# A nanobody against a mycobacterial DNA-deoxyinosine glycosylase

The target is DNA-deoxyinosine glycosylase from Mycobacteriaceae.

Target sequence: MTELLHGLEPILGQLPRILILGNMPSAMSLASGQYYGNPRNAFWRITGALFGFDASASYPDRVNALQAHQVAVWDVLRSCRRVGSLDSAVERDSMVPNDFAAFFTTYRTLERVVFNGAAAETNFRRLVGTPPLASVRAPSTSPAQTMRLEDKLAAWRAALEKI

Starting nanobody, numbered sequentially along the chain: QWQLVESGGGLVQAGGSLRLSCTASGFTYERILDGWYRQTAGNEREWVAFIADDGSYAYADSVKGRFTISRDNAKNTVYLQMNSLKPEDTAVYYCATLTSRGRGGLSWGQGTPVTVSS

A model of the two together, with the target as the first chain:
């Protein structure tokens, strides 16, 4: 029997303004219990560049830096079954989203949702519905998204600076 | 049926070294991610290190610079070289693996105890 995978608890401070959503943590992230734990994932390099922290710092220091910039991090899926490690291998009928209604009711300082990649936005809209906040999709930080790092950085800067 | 067999644990004084081994057999599909975890009594398992089939690796902050994970594909074995051991490294150490076509999470070994005395 395939075991059900469970996502990670969110990175979250007291007064978040931006929520970054992936689809489901990678195998490496689940294995480590750390968001974007694949060394080839660009997330920490991009956010480090944009918010001025060292991407190679300890995980708690990186988490503290995001919280200090009022950035929360979560995923769309609470649980799913997946063959291997790829988002494309997630079994559609097994997808259970996190409780975003409760989340947005609790964290009323949130102003924007940034979807990390297409799968996150597509599944959020399909499983949860229209985001109740301004939202934007940024190119996936996964190494499977082959855009050059400088181009991803420019797109993420636009997504996070915003209006 | 697949097996993951850890070995190399034992008693060692603080500052010492141990090398743990995890030999895999009987897996139908290729292993794409191997990891080491540890557990102390009354606590959840704590991730220590992983190594992937593409050569990527990472370590928990508490062991960076002291522990090294490596993989010998010819022997289907994953190693954890533990140097500069501290009493807080005392735990049962487990290896785990994820296969390319496996359904669900990690497959776990039975564990090998490590005690670091001061």
């Amino acid at each position: 029997m395939t075991e059900l995978l469970h996502g990670l608890e969110p990175i979250l401070g007291q007064l978040p303004r931006i929520l970054i959503l992936g689809n489901m943590p990678s195998a490496m992230s689940l294995a480590s219990g750390q968001y974007y734990g694949n060394p080839r994932n660009a997330f920490w390099r991009i956010t480090g560049a944009l918010f001025g922290f060292d991407a190679s710092a300890s995980y708690p220091d990186r988490v503290n830096a995001l919280q200090a910039h009022q950035v929360a991090v979560w995923d769309v899926l609470r649980s799913c079954r997946r063959v291997g490690s790829l988002d494309s291998a997630v079994e559609r009928d097994s997808m259970v989203p996190n409780d975003f209604a409760a989340f947005f009711t609790t964290y009323r300082t949130l102003e924007r949702v940034v979807f990390n990649g297409a799968a996150a936005e597509t599944n959020f809209r399909r499983l949860v519905g229209t985001p109740p906040l301004a939202s934007v999709r940024a190119p996936s930080t996964s190494p499977a998204q082959t855009m050059r790092l400088e181009d991803k950085l420019a797109a993420w800067r636009a997504a996070l600076e915003k209006i | 049926q697949w097996q993951l067999v850890e070995s190399g644990g034992g008693l060692v004084q603080a500052g010492g070294s141990l090398r743990l081994s995890c030999t895999a057999s009987g897996f139908t599909y290729e292993r794409i991610l191997d990891g080491w975890y540890r557990q102390t009594a009354g606590n959840e398992r704590e991730w220590v290190a992983f190594i992937a089939d593409d050569g990527s690796y990472a370590y928990a902050d508490s062991v960076k610079g002291r522990f090294t994970i490596s993989r010998d594909n010819a022997k289907n074995t994953v190693y954890l070289q533990m140097n500069s051991l501290k009493p807080e490294d005392t735990a049962v150490y487990y290896c785990a693996t994820l296969t390319s076509r496996g359904r669900g999470g990690l497959s776990w070994g039975q564990g090998t105890p490590v005690t670091v005395s001061s």

All structures and binding changes described here are computed predictions, not measurements.

## Positions 103 and 57 in the binding loops

The R103N replacement, in the nanobody's CDR3, lowers predicted affinity relative to the starting sequence. Arginine rests against target T2, whereas the asparagine mutant cannot be placed reliably. The loss of length or of charge may be responsible, and the starting design remains the parent sequence.

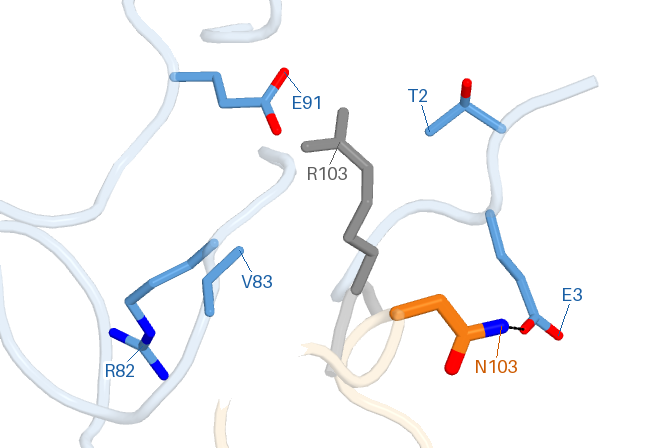
R103N, with the old side chain in gray, the new one in orange and target T2, E3, R82, V83 and E91 in blue. Each close-up shows one of several predicted models, with close polar atoms joined by dashes; a bond that most other predictions lack is treated as absent in the text.

Y57I, in CDR2, is strongly disfavored by the calculation. The tyrosine only grazes target P39, and the position of the isoleucine is uncertain. So light a contact does not explain so large a penalty.

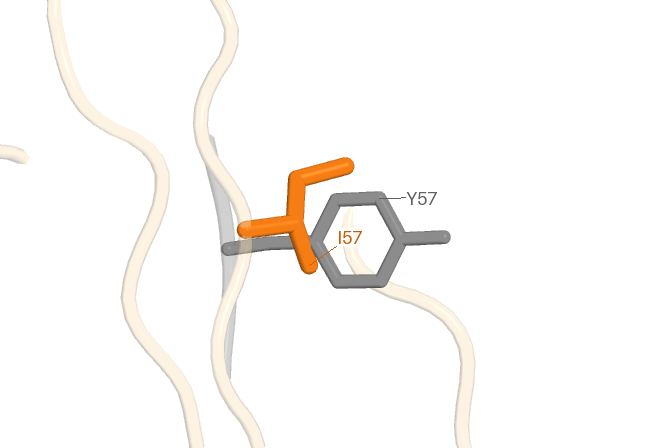
The Y57I replacement, with no target residue near enough to draw.

R103L is predicted to diminish binding. Leucine preserves the contact with target T2 and also lies against target R82 and V83. The broader contact apparently cannot make up for the arginine, which stays in the parent sequence.

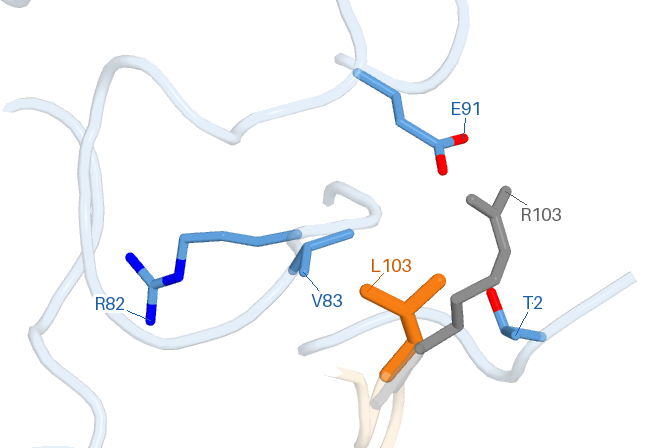
R103L beside target T2, R82, V83 and E91.

## CDR3 and the target loop around V83

Predicted affinity rises with R101G. Binder R101 leans on target V83, which the glycine hardly reaches, so added contact does not account for the gain. Glycine may let CDR3 adopt an easier conformation, or spare it the cost of holding a charged side chain beside a nonpolar one. This mutant becomes the parent sequence.

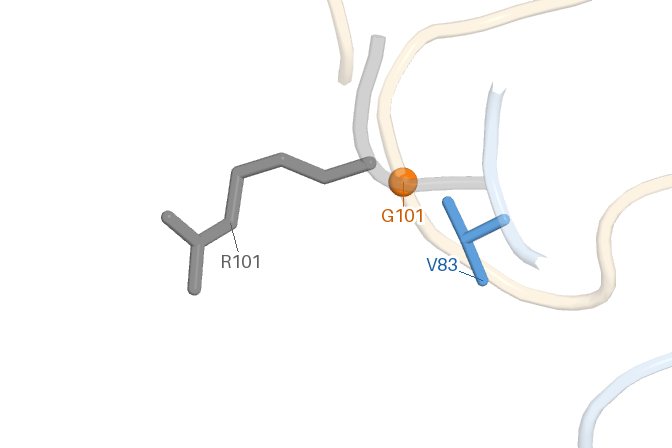
R101G beside target V83.

At the next position, G102S is predicted to stabilize the complex. Glycine makes only glancing contact with target T2 and V83, while the serine forms a backbone-to-backbone hydrogen bond with target G84. Because this bond does not use the hydroxyl, serine probably acts by influencing the shape of the loop. G102S is carried forward with R101G.

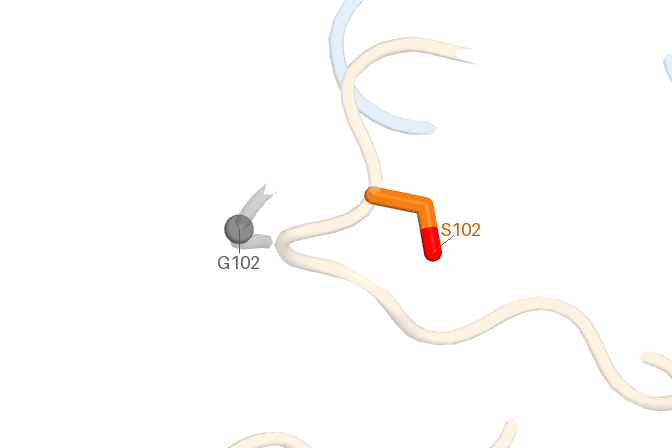
G102S, with the earlier binder laid onto the new pose.

T99D brings a large predicted loss. Binder T99 sits at the edge of contact with target G84, and the aspartate mutant has no dependable placement. Trading a neutral, branched side chain for a carboxylate could disturb CDR3, although the contacts do not establish a cause.

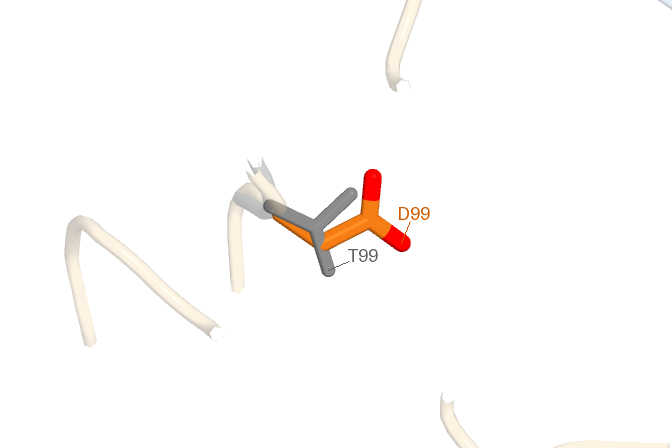
The T99D mutant laid onto the pose of its parent.

G104W is predicted to destabilize the complex severely. Binder G104 brushes target T2, E3, L5 and R82, but with tryptophan no trustworthy arrangement emerges. The bulky indole may be hard to accommodate in this part of the loop, and glycine is retained.

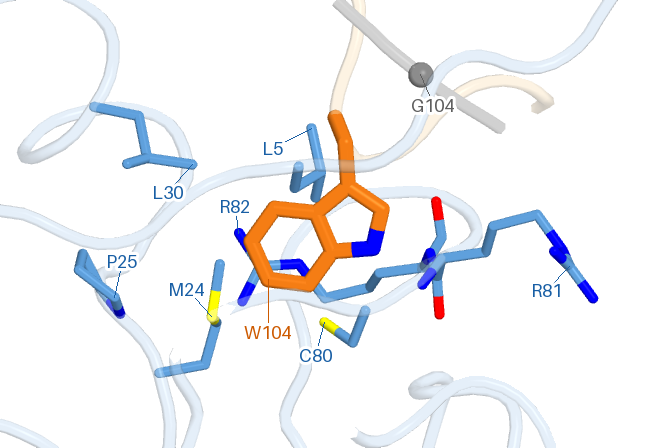
G104W laid onto the parent pose, among target L5, M24, P25, L30, C80, R81 and R82.

## CDR2 and the surface around target M28 and P39

With Y57R, predicted affinity falls sharply. The tyrosine's faint contact with target P39 gives way to an arginine of uncertain position. Since both an aliphatic and a charged replacement fare badly, the aromatic ring may support the nanobody's own binding surface in a way that its target contacts do not reveal.

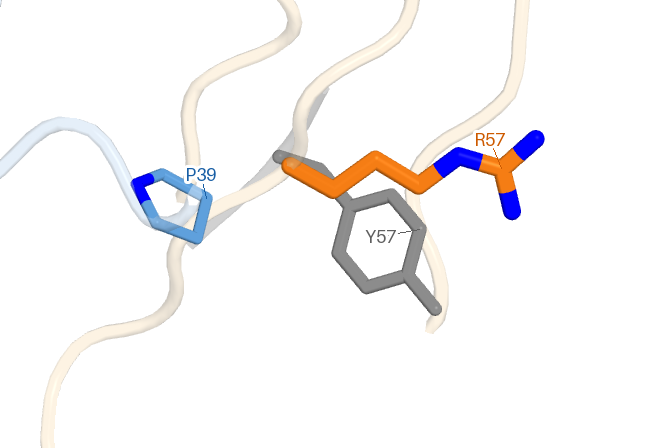
Y57R beside target P39.

The calculation heavily disfavors A52P. Binder A52 just reaches target M28, and the proline mutant cannot be positioned with confidence. Proline restricts the backbone and removes an amide hydrogen, either of which could distort CDR2.

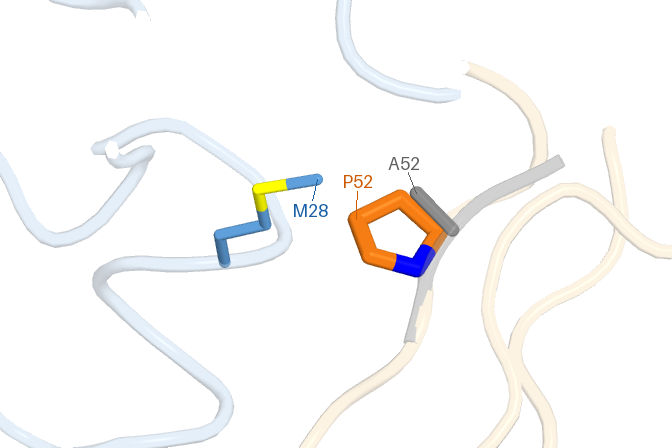
A52P laid onto the parent pose, beside target M28.

S56T is predicted to boost binding. Serine lies against target P39, and threonine keeps that contact while also meeting target M28. Its extra methyl group plausibly fills space between these nonpolar side chains without sacrificing the hydroxyl. The parent sequence now carries S56T/R101G/G102S.

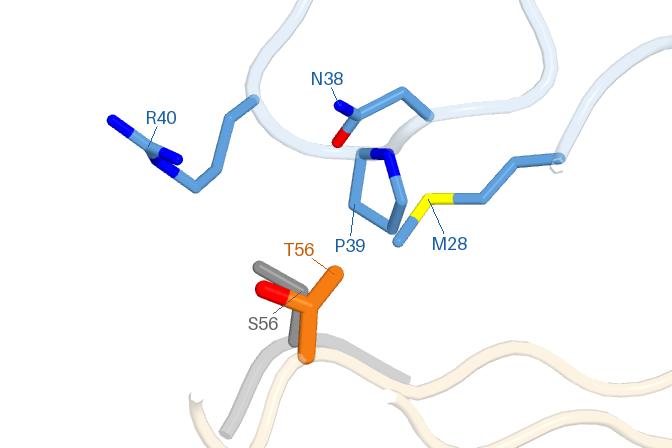
S56T with target M28, N38, P39 and R40.

A52I causes a steep fall in predicted affinity. Isoleucine presses on target M28, which alanine scarcely meets, but binder T56 loses its own contact with that methionine. Binder L33 also shifts from target A27 to A31. The larger side chain seems to gain its contact at the expense of its neighbors' fit, and alanine is kept.

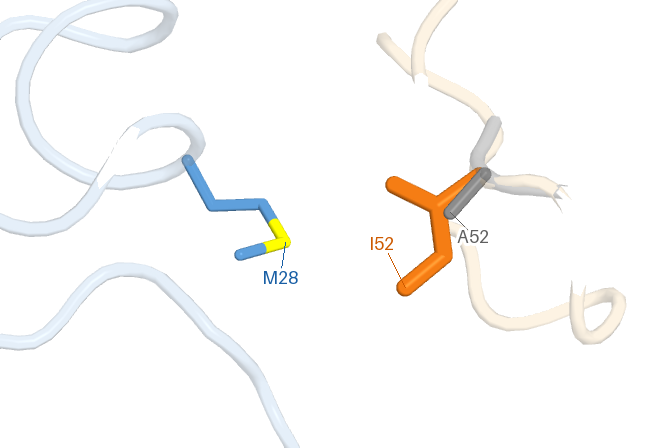
A52I beside target M28.

## The center and rim of the interface

In CDR3, S102D gives a predicted loss. In the current parent, serine only skims target R82, V83 and G84, without the earlier backbone hydrogen bond. Aspartate does the same and forms no salt bridge with R82, while elsewhere binder F50 loses contact with target P39. An unpaired charge or a small shift of the binder could underlie the result.

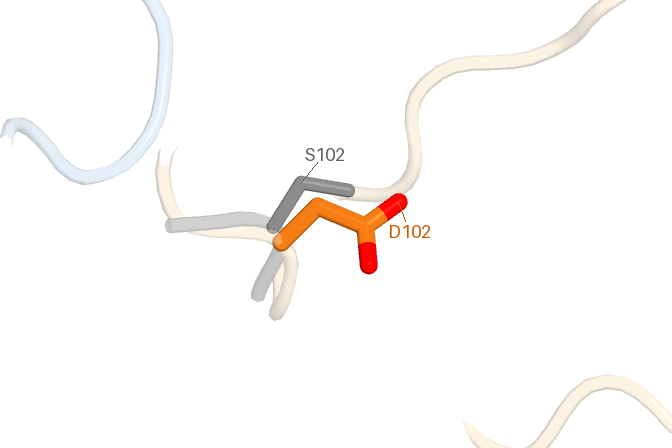
The S102D replacement, with no target residue near enough to draw.

F50Y, in CDR2, is predicted to diminish binding greatly. Phenylalanine sits against target M28 and P39. Tyrosine keeps M28, reaches target A31 and forms a hydrogen bond to the backbone of target G37, but gives up P39. Accommodating the hydroxyl probably moves the ring off a well-matched nonpolar surface, a cost that the new bond does not repay.

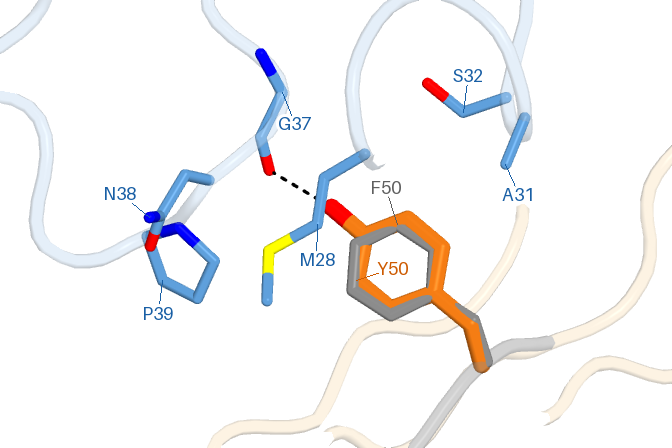
F50Y among target M28, A31, S32, G37, N38 and P39.

G104Y leaves predicted affinity essentially unchanged. The CDR3 glycine now lightly touches target E3 and L5, and tyrosine settles against E3. Position 104 can therefore accept a large residue, which suggests that the trouble with tryptophan lies in its particular size and shape, or in the earlier parent. With no clear gain, the replacement is not adopted.

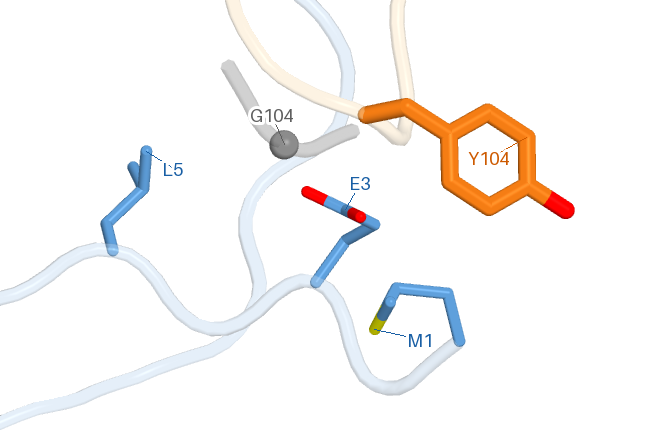
G104Y with target M1, E3 and L5.

A large predicted loss follows from A52W. In place of alanine's marginal contact with target M28, the mutant offers no reliable bound geometry. Together with the proline and isoleucine results, this suggests that the site needs a small side chain on an undistorted backbone.

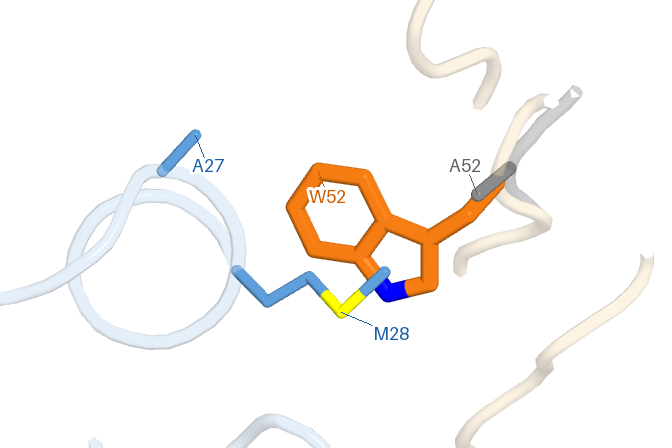
A52W laid onto the parent pose, beside target A27 and M28.

R103N, made this time in the S56T/R101G/G102S parent, is predicted to destabilize the complex greatly. Here arginine lies along target V83 and forms a salt bridge with target E91. Asparagine instead touches target T2 and hydrogen-bonds to it, while binder Y37 gains packing against target A31. The penalty is heavier than in the starting sequence, plausibly because there is now a salt bridge to lose.

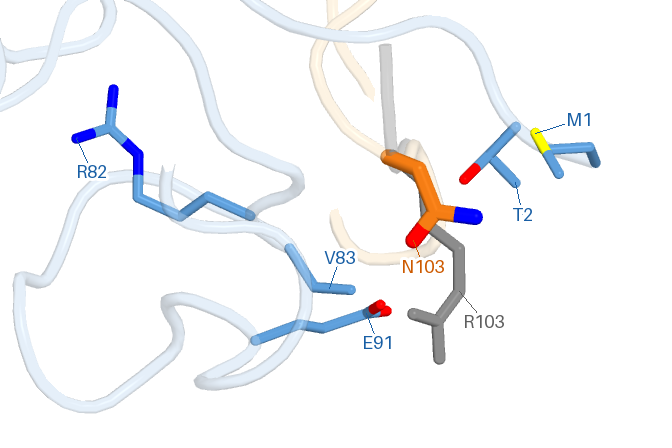
R103N with target M1, T2, R82, V83 and E91.

I32N, in CDR1, is about neutral in the calculation. Isoleucine has only a slight contact with target G84, and asparagine makes no persistent contact at all. The position appears to contribute little to recognition, and the parent sequence is unchanged.

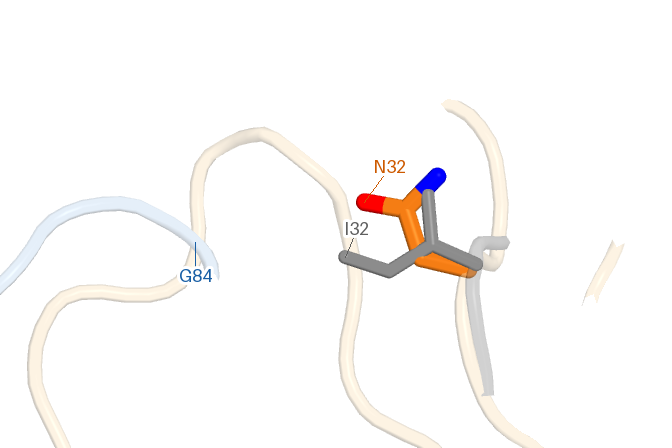
I32N beside target G84.

## The interface as a whole

The highest-ranked design in the series is S56T/R101G/G102S. Its predicted affinity is far above that of the starting sequence, and its interface is modelled with confidence.

Final sequence: QWQLVESGGGLVQAGGSLRLSCTASGFTYERILDGWYRQTAGNEREWVAFIADDGTYAYADSVKGRFTISRDNAKNTVYLQMNSLKPEDTAVYYCATLTSGSRGGLSWGQGTPVTVSS

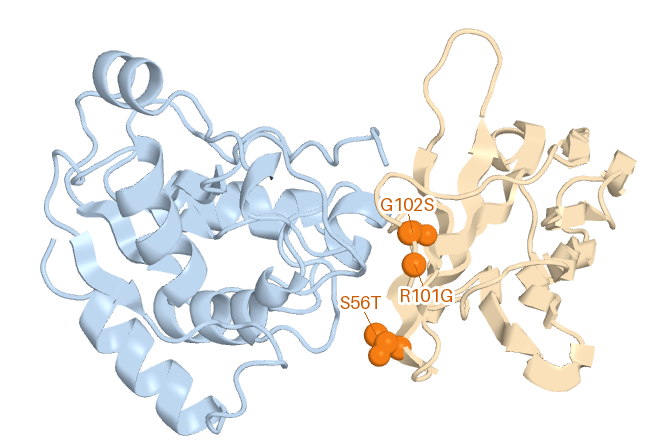
The whole final complex, with the target in pale blue, the binder in pale orange and the side chains that differ from the start as orange spheres.

The predictions favor a close, largely nonpolar fit around target M28 and P39. Phenylalanine at binder position 50 and threonine at 56 each touch both residues, while binder L33 covers target A27 and M28. Beside them, alanine is preferred at 52 and tyrosine at 57, even though neither makes much contact with the target.

Other contacts surround this patch. Binder D54 forms a salt bridge with target R40. In the framework, W47 rests on target A31 and S32, Y37 hydrogen-bonds to the backbone of target A31, and D61 meets target S58 and bonds to the backbone of target Y59. These binder positions, like L33, are never varied, so their importance is inferred from the structures alone.

In CDR3, the calculation favors threonine at 99, glycine at 101, serine at 102 and arginine at 103, whose long cationic side chain can pass target V83 to reach E91. Asparagine at binder position 32 and tyrosine at 104 are tolerated without predicted benefit.

The predictions argue against bulk or proline at 52, a ring hydroxyl at 50, isoleucine or arginine at 57, aspartate at 99 or 102, a shorter neutral residue at 103 and tryptophan at 104. On this surface, they favor an added contact that preserves the fit around target M28 and P39 over one that rearranges it.